Designing a minibinder against a Burkholderiaceae core-binding domain

The target is a core-binding (CB) domain-containing protein from Burkholderiaceae, and the binder is a 64-residue minibinder.

Target sequence: MPLTDLSARSAKPKDKSYRLADGMGMYLEVMPNGSKYWRLKYRHAGKEKRLALGVYPGVSLAQARAARDDARRQLAAGIDPSNARQQAKLVATTARGNTFEILAREWHEKECAAWTTHYAANVLNSLEIDIFPAIGSCSITEITPPQILAVFRKVESRGVVETVSRLHQRCSSVFRYAIITGRATYNPSSYT

Starting binder, the first reference: SEEEKKEALRRFKQNVLTIVAIFSNALKEMLTGEEKYTPRDIARLFQLMDKALAQAYEQYLREQ

Folding the sequences together gives this model.
Amino acid sequence: MPLTDLSARSAKPKDKSYRLADGMGMYLEVMPNGSKYWRLKYRHAGKEKRLALGVYPGVSLAQARAARDDARRQLAAGIDPSNARQQAKLVATTARGNTFEILAREWHEKECAAWTTHYAANVLNSLEIDIFPAIGSCSITEITPPQILAVFRKVESRGVVETVSRLHQRCSSVFRYAIITGRATYNPSSYT
Amino acid sequence: SEEEKKEALRRFKQNVLTIVAIFSNALKEMLTGEEKYTPRDIARLFQLMDKALAQAYEQYLREQ
């Protein structure tokens, strides 16, 4: 029997998760904590697979059915819906603009293996406190030397010259990382 | 051969269908998801799609 809005809304949690079928491989999974998930069970290349279609009630029965029908059209075309979703996330990430904060966090992640846990935390914390508020959301290619200078002058006003030197080195490393990885052609911090 | 040409066309059509599925999912996420994407990011997505389609066609031509 297909689900109704009423049966989805009124389903109560039990000690173990259970499923309420709607049809064509879609079901509502009701968790012991009361969460309700739309899922599609399907087969591709001889393997049984599951696709998440959303969370009830934010995703309605009608919306879940539309997502099921889209996934089943992909299956009919020979496309694995799970793989297509995974590839879509990668493509969206590639299309996203490269901001200073995105590249700095990526650079920091790659450098962590060479540092102590304490030092790695200090490096990231210094960027988060003094750099990201000003330029973290800026495109890596659009940050100018005057913007960098303004940031360091603000840090200097706290009276700590050694801190400015360390921050300059760290910012320069992030820009060099951007250049090495093909995301920039120019290091604006070189004009200090 | 004629069989190689038929397989090349089948492969091209399958590649295009796959590209459309991937980019449709990506666009839907960008337009309706919780993460913020700018109009410039969406324009870049279309540039990536155009590049993928061009590569599929270039592969088809090489198999002729």
């Amino acid at each position: 029997m297909p689900l109704t809005d009423l049966s989805a809304r009124s389903a109560k949690p039990k000690d173990k998760s259970y499923r309420l079928a709607d049809g064509m491989g879609m079901y509502l999974e009701v968790m012991p904590n009361g969460s309700k998930y739309w899922r599609l069970k399907y087969r591709h290349a001889g393997k049984e697979k599951r696709l998440a279609l959303g969370v009830y009630p934010g995703v309605s029965l009608a919306q879940a059915r539309a997502a099921r029908d889209d996934a089943r059209r992909q299956l009919a075309a020979g496309i694995d819906p799970s793989n297509a979703r995974q590839q879509a996330k990668l493509v969206a990430t590639t299309a996203r603009g490269n901001t200073f904060e995105i590249l700095a966090r990526e650079w920091h992640e790659k450098e962590c293996a060479a540092w102590t846990t304490h030092y790695a935390a200090n490096v990231l914390n210094s960027l988060e406190i003094d750099i990201f508020p000003a330029i973290g959301s800026c495109s890596i290619t659009e940050i100018t030397p005057p913007q960098i200078l303004a940031v360091f002058r603000k840090v200097e006003s706290r009276g700590v010259v050694e801190t400015v030197s360390r921050l300059h080195q760290r910012c320069s490393s992030v820009f060099r990382y951007a250049i090495i990885t093909g995301r920039a052609t120019y290091n604006p911090s070189s004009y200090t | 051969s004629e069989e190689e040409k038929k397989e090349a066309l089948r492969r091209f059509k399958q590649n295009v269908l796959t590209i459309v599925a991937i980019f449709s999912n990506a666009l839907k996420e960008m337009l309706t998801g919780e993460e913020k994407y700018t109009p410039r990011d969406i324009a870049r997505l279309f540039q990536l799609m155009d590049k993928a389609l061009a590569q599929a066609y270039e592969q088809y031509l090489r198999e002729q």

Every structure and every outcome below is computed, not measured in a laboratory, so whether any of these designs really binds is unknown.

The first mutant carries one mutation, Phe23 to Tyr. Phe23 sits in the binder's first helix, where its aromatic ring packs against Val91 of the target. What does Phe23 to Tyr do to the interaction with the target?

Prediction: It loosens the interaction, and by a large margin. The model no longer settles on a dependable placement for the binder, so there are no new contacts to read. Tyrosine keeps the ring but adds a polar hydroxyl, which is probably unwelcome beside a greasy valine. The reference stays as it was.

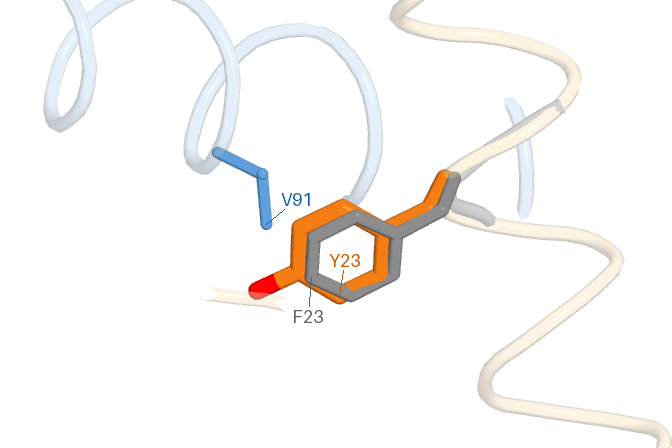
Phe23 to Tyr, with the old side chain in gray, the new one in orange and the target's Val91 in blue. These views use one predicted model apiece and draw its polar contacts as dashes; the discussion ignores those that don't recur across predictions.

The next mutant combines three mutations: Ile22 to His, Tyr37 to Thr and Arg40 to His. In the reference, Ile22 in helix 1 packs on the target's Ala84, Gln87 and Ala88. Tyr37, in the loop between the helices, lies against Ala92 and Arg96, and Arg40 in helix 2 forms a salt bridge with Glu142. How would you describe the impact of the three mutations on binding?

Prediction: Strongly negative, most likely. Again no trustworthy arrangement of the two proteins emerges. The set swaps a greasy side chain for a more polar one, removes an aromatic ring and weakens a positive charge. Any of these could plausibly hurt, and this mutant cannot say which does. The reference is unchanged.

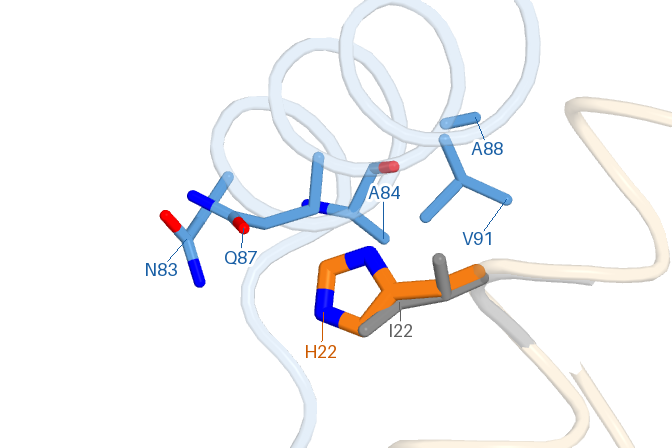
Ile22 to His, shown with Asn83, Ala84, Gln87, Ala88 and Val91 of the target.

Now position 22 is tested alone, with Ile22 to Thr. The starting point is the same isoleucine, packed on the target's Ala84, Gln87 and Ala88. Statement: Ile22 to Thr would impair recognition of the target. True?

Prediction: True, recognition would be badly impaired. The binder has no reliable predicted position on the target. Threonine is branched like isoleucine, but it is smaller and carries a hydroxyl, so the likely cost is lost nonpolar contact with the two alanines. Here a single mutation at position 22 is enough to undo the predicted complex. The reference stays.

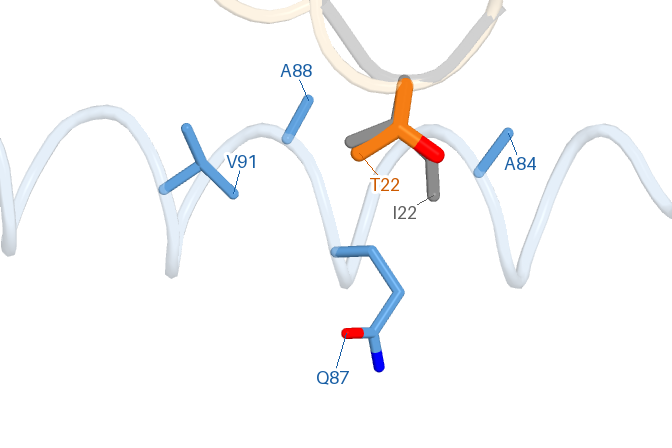
Ile22 to Thr, shown with Ala84, Gln87, Ala88 and Val91 of the target.

The following mutant has Ile22 to Leu, Lys36 to Ile and Leu45 to Phe. Ile22 makes the contacts just described. Lys36, in the loop, only brushes Arg96 of the target, while Leu45 in helix 2 packs on Ala95. What do these mutations do together to the interaction with the target?

Prediction: They loosen it, again by a large margin. No dependable pose is left to inspect. All three new side chains are nonpolar, so added polarity cannot be the cause. A change of shape at 22 or extra bulk at 45 may be to blame, but the mutations arrive together and cannot be separated. The reference is kept.

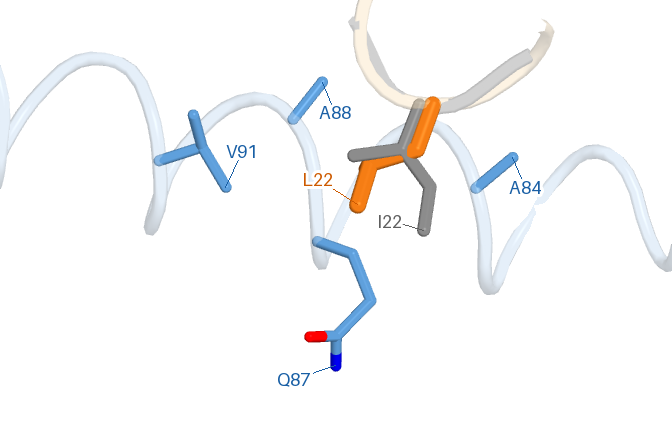
Ile22 to Leu, shown with Ala84, Gln87, Ala88 and Val91 of the target.

Next comes Phe12 to Tyr. Phe12 is in helix 1 and has no lasting contact with the target. How would you describe the impact of Phe12 to Tyr on binding?

Prediction: Negligible, most likely. Tyr12 does not reach the target either, which probably explains the small effect. There are minor shifts elsewhere: the hydrogen bond from Arg44's side chain moves from the backbone of the target's Ala95 to that of Arg96, and Tyr37 no longer packs on Ala92. The mutation is not carried forward.

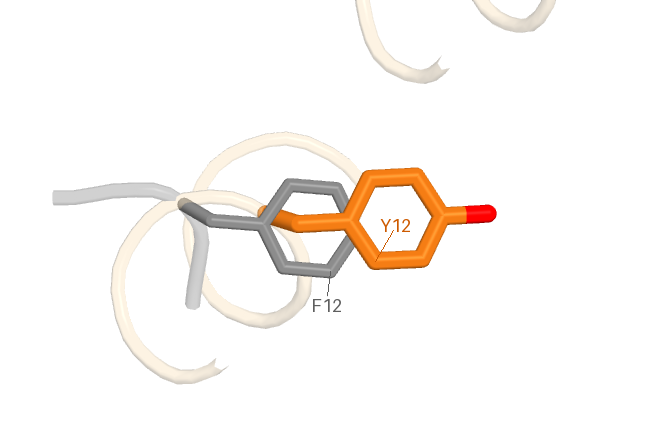
Phe12 to Tyr, with no target residue close enough to be drawn.

Glu29 to Met is the next mutation. Glu29 is also in helix 1, and in the reference it makes no steady contact with the target. Statement: Glu29 to Met would impair recognition of the target. True?

Prediction: Not true; recognition would improve, and by a large margin. Met29 now packs on the target's Ala88 and Lys89, although Tyr37 loses its contact with Ala92. The likely reason is that a charged side chain with no steady partner gives way to a nonpolar one that can cover Ala88 and the carbon chain of Lys89. This mutant becomes the new reference, so Met29 is carried forward.

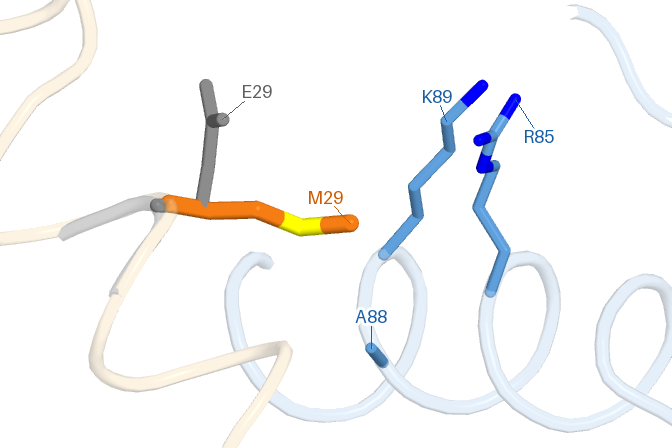
Glu29 to Met, shown with Arg85, Ala88 and Lys89 of the target.

Three mutations then go into the Met29 design: Leu17 to Ile, Met29 to Ile and Leu45 to Ala. Leu17, in helix 1, lightly touches the target's Ile79. Met29 packs on Ala88 and Lys89, and Leu45 packs on Val91 and Ala95. What do these mutations do to the interaction with the target?

Prediction: Nothing notable; the interaction holds. Ile17 packs more fully on Ile79, and Ile29 keeps the contacts with Ala88 and Lys89. Ala45, being smaller, only grazes Val91 and Ala95. Elsewhere, the binder's Ala26 gains Val91 and Tyr37 regains Ala92. The gains may offset the loss at 45, though a combined mutant cannot prove it. The reference remains the design with Met29.

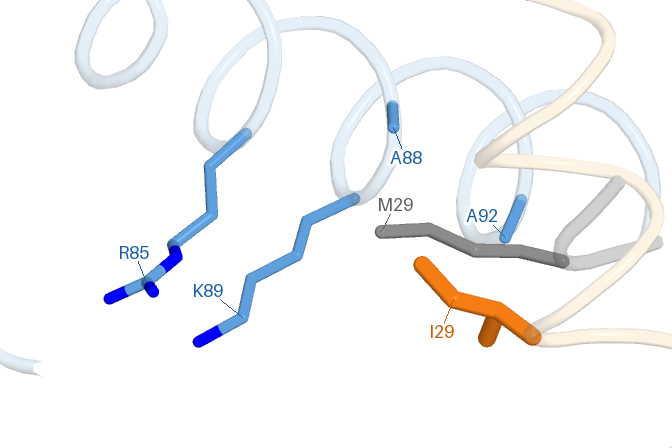
Met29 to Ile, shown with Arg85, Ala88, Lys89 and Ala92 of the target.

Lys51 to Leu moves to helix 2, at a position with no steady contact with the target. How would you describe the impact of Lys51 to Leu on binding?

Prediction: Negative, most likely, though the drop is less severe than the large ones above. Leu51 makes no steady contact with the target either, so the contacts do not explain the result. The reference stays.

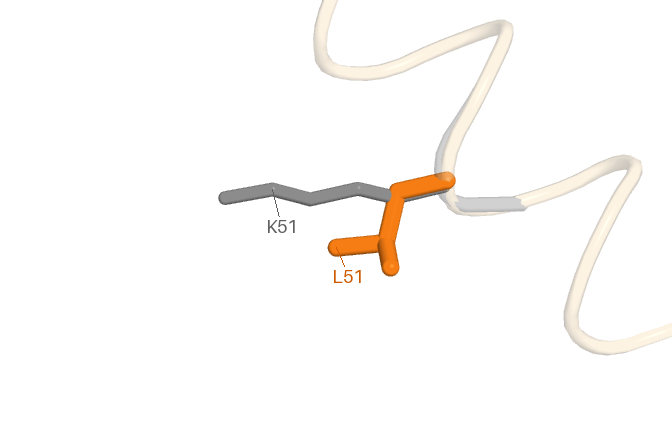
Lys51 to Leu, with no target residue close enough to be drawn.

Lys36 to Leu returns to the loop, this time alone. Lys36 touches the target's Arg96 only lightly. Statement: Lys36 to Leu would impair recognition of the target. True?

Prediction: Not true; recognition stays steady. Leu36 touches Arg96 just as lightly. With so little contact before or after, the side chain here probably matters little. The mutation is not kept.

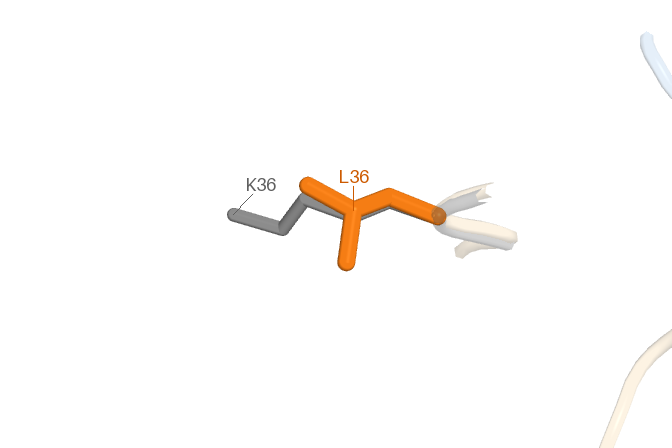
Lys36 to Leu, with no target residue close enough to be drawn.

Asn25 to Leu is a mutation in helix 1. Asn25 has slight contacts with four target residues: Gln74, Ala84, Arg85 and Ala88. What does Asn25 to Leu do to the interaction with the target?

Prediction: It tightens the interaction, by a clear margin. Leu25 packs firmly on Arg85 and Ala88. A nonpolar side chain probably suits Ala88 and the carbon portion of Arg85 better than a polar amide does. This mutant becomes the reference, which now holds both Leu25 and Met29.

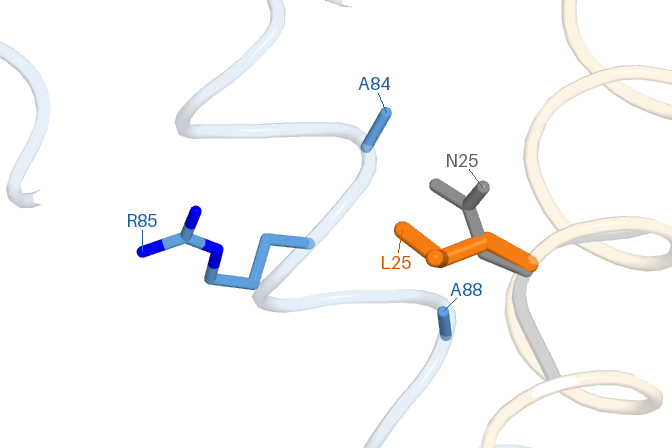
Asn25 to Leu, shown with Ala84, Arg85 and Ala88 of the target.

Lys36 to Gly removes the loop residue's side chain altogether. In the current reference, the backbone of Lys36 forms a hydrogen bond with Arg96 of the target. How would you describe the impact of Lys36 to Gly on binding?

Prediction: Negligible, most likely. Gly36 loses that hydrogen bond and has no steady contact with the target, yet the outcome barely moves. The bond probably contributes little in this model. The reference is unchanged.

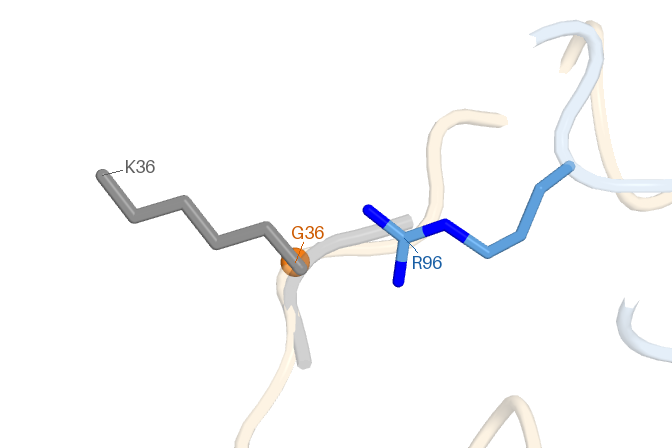
Lys36 to Gly, shown with Arg96 of the target.

Another triple mutant brings Ala26 to Leu, Glu35 to Asp and Arg40 to His. Ala26 in helix 1 packs on the target's Ala88. Glu35 in the loop forms a salt bridge with Arg96, and Arg40 in helix 2 lightly touches Glu106. Statement: these mutations would impair recognition of the target. True?

Prediction: True, recognition would be badly impaired. The model finds no dependable pose. Leucine is much larger than alanine, so crowding at position 26 is a reasonable suspicion, but this mutant does not isolate it from the other two mutations. The reference stays.

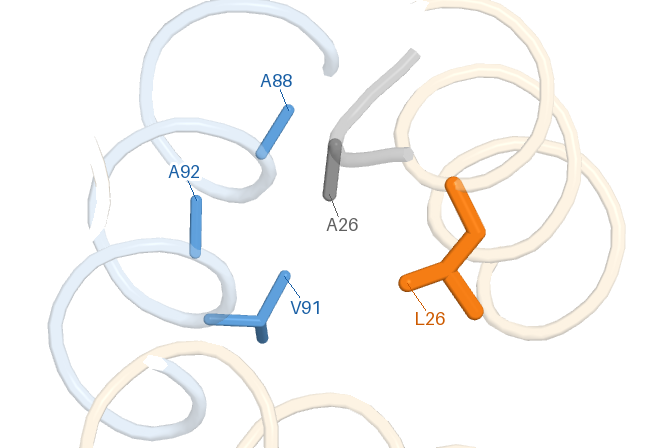
Ala26 to Leu, shown with Ala88, Val91 and Ala92 of the target.

Lys28 to Glu reverses a charge in helix 1. Lys28 makes only slight contact with Asp70 of the target. What does Lys28 to Glu do to the interaction with the target?

Prediction: It loosens the interaction, by a large margin. No reliable placement survives. The likely reason is charge: a positive side chain near a negative aspartate becomes a negative one, turning attraction into repulsion. The reference is kept.

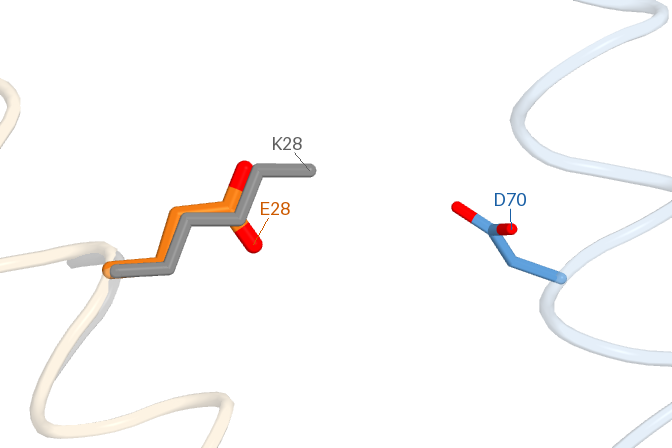
Lys28 to Glu, shown with Asp70 of the target.

Leu17 to Lys tests a position at which the reference leucine lightly touches the target's Ile79. How would you describe the impact of Leu17 to Lys on binding?

Prediction: Negligible, most likely. Lys17 makes light contact with Ala77 and Ile79. Leucine has little hold on the target here, so there is probably little to lose. The mutation is not adopted.

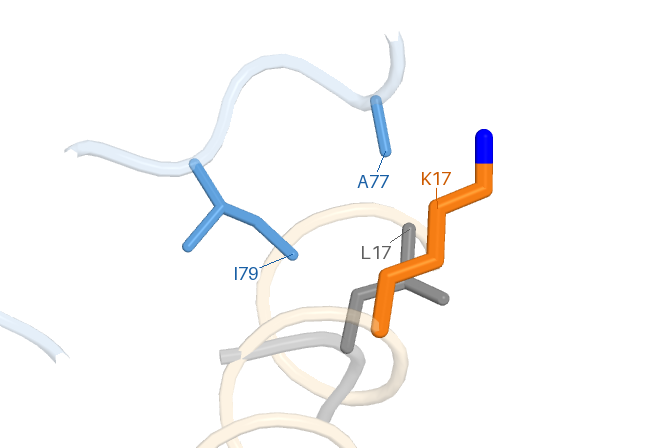
Leu17 to Lys, shown with Ala77 and Ile79 of the target.

Arg44 to Lys concerns a busy residue in helix 2. The side chain of Arg44 forms a hydrogen bond to the backbone of the target's Ala95, packs on Ala95 and Ile102, and makes a salt bridge with Glu106. It also lies near the like-charged Arg183. Statement: Arg44 to Lys would impair recognition of the target. True?

Prediction: Not true; recognition stays steady. Lys44 keeps only the packing on Ala95. The lost attractions may be partly offset by relief from the positive charge of Arg183, but the contacts do not settle the matter. The reference keeps Arg44.

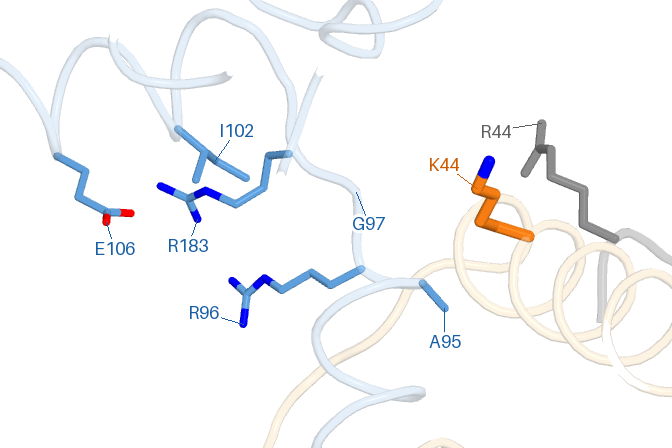
Arg44 to Lys, shown with Ala95, Arg96, Gly97, Ile102, Glu106 and Arg183 of the target.

The last mutant combines Leu17 to Lys, Ala21 to Tyr and Glu35 to Asp. In the reference, Leu17 lightly touches the target's Ile79, Ala21 in helix 1 lightly touches Gln74 and Ile79, and Glu35 holds its salt bridge with Arg96. What do these mutations do to the interaction with the target?

Prediction: They tighten it, by a clear margin. Tyr21 forms a hydrogen bond with Asp70 and packs on Gln74, Ile79 and Ala84. Asp35 keeps the salt bridge with Arg96 and also packs on it, while Lys17 still only grazes Ile79. Nearby, Leu25 trades Arg85 for Ala84, and Ala26 gains Ala92. Since Lys17 alone changes little in the same reference, the gain probably comes from Tyr21, Asp35 or both; Tyr21 adds the most contacts. All three mutations are carried forward.

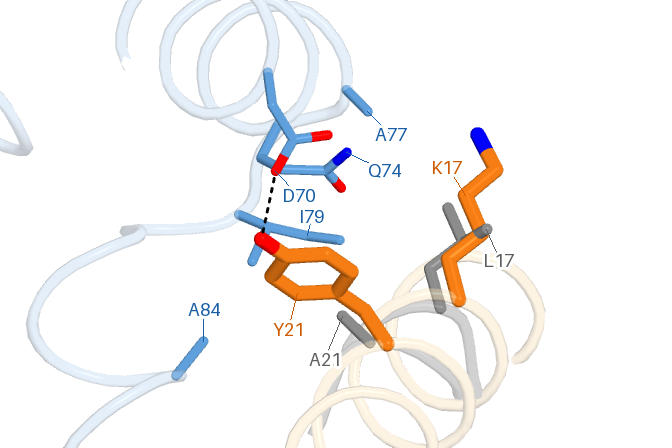
Ala21 to Tyr and Leu17 to Lys, shown with Asp70, Gln74, Ala77, Ile79 and Ala84 of the target.

This mutant is the overall best. It carries Lys17, Tyr21, Leu25, Met29 and Asp35, and is predicted to be far better than the starting design.

Final binder: SEEEKKEALRRFKQNVKTIVYIFSLALKMMLTGEDKYTPRDIARLFQLMDKALAQAYEQYLREQ

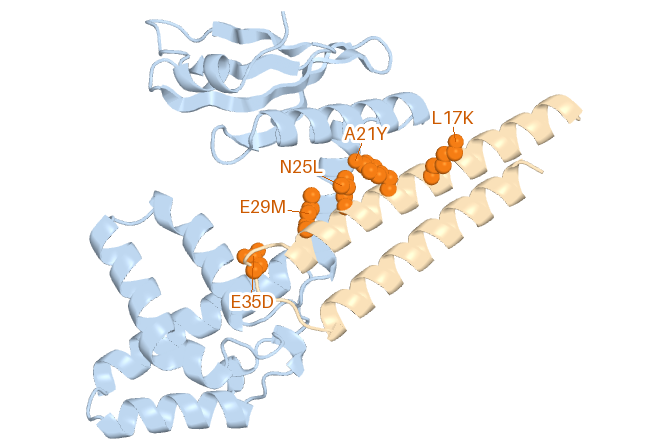
The whole final complex, with the target in pale blue, the binder in pale orange and the side chains that differ from the start as orange spheres.

So what does this target want from a binder? The predictions favor a nonpolar face on helix 1, set against the target's Ala84, Ala88, Val91 and Ala92. Ile22 and Phe23 are the sensitive positions. Threonine at 22 and tyrosine at 23 each undo the predicted complex alone, so added polarity is best avoided at both. Leucine at 22 also fails, but only in company. Leucine at 25 and methionine at 29 are the clearest single gains, each giving a nonpolar side chain firmer contact with the target. Ala26 is best left small, with the caution that leucine there was tried only alongside other mutations.

At the edges, charge and hydrogen bonding matter more. The predictions favor a positive residue at 28, near the target's Asp70, and disfavor a negative one. Tyrosine at 21 is promising because it can pair with Asp70 while packing on Ile79 and Ala84, though its share of the gain is not isolated. An acidic residue at 35 suits Arg96, and both glutamate and aspartate make that salt bridge.

Positions 12, 17 and 36 tolerate the single changes tried, as does 44 when arginine becomes lysine, so they offer less leverage. Leucine at 51 is best avoided, even though the contacts do not show why.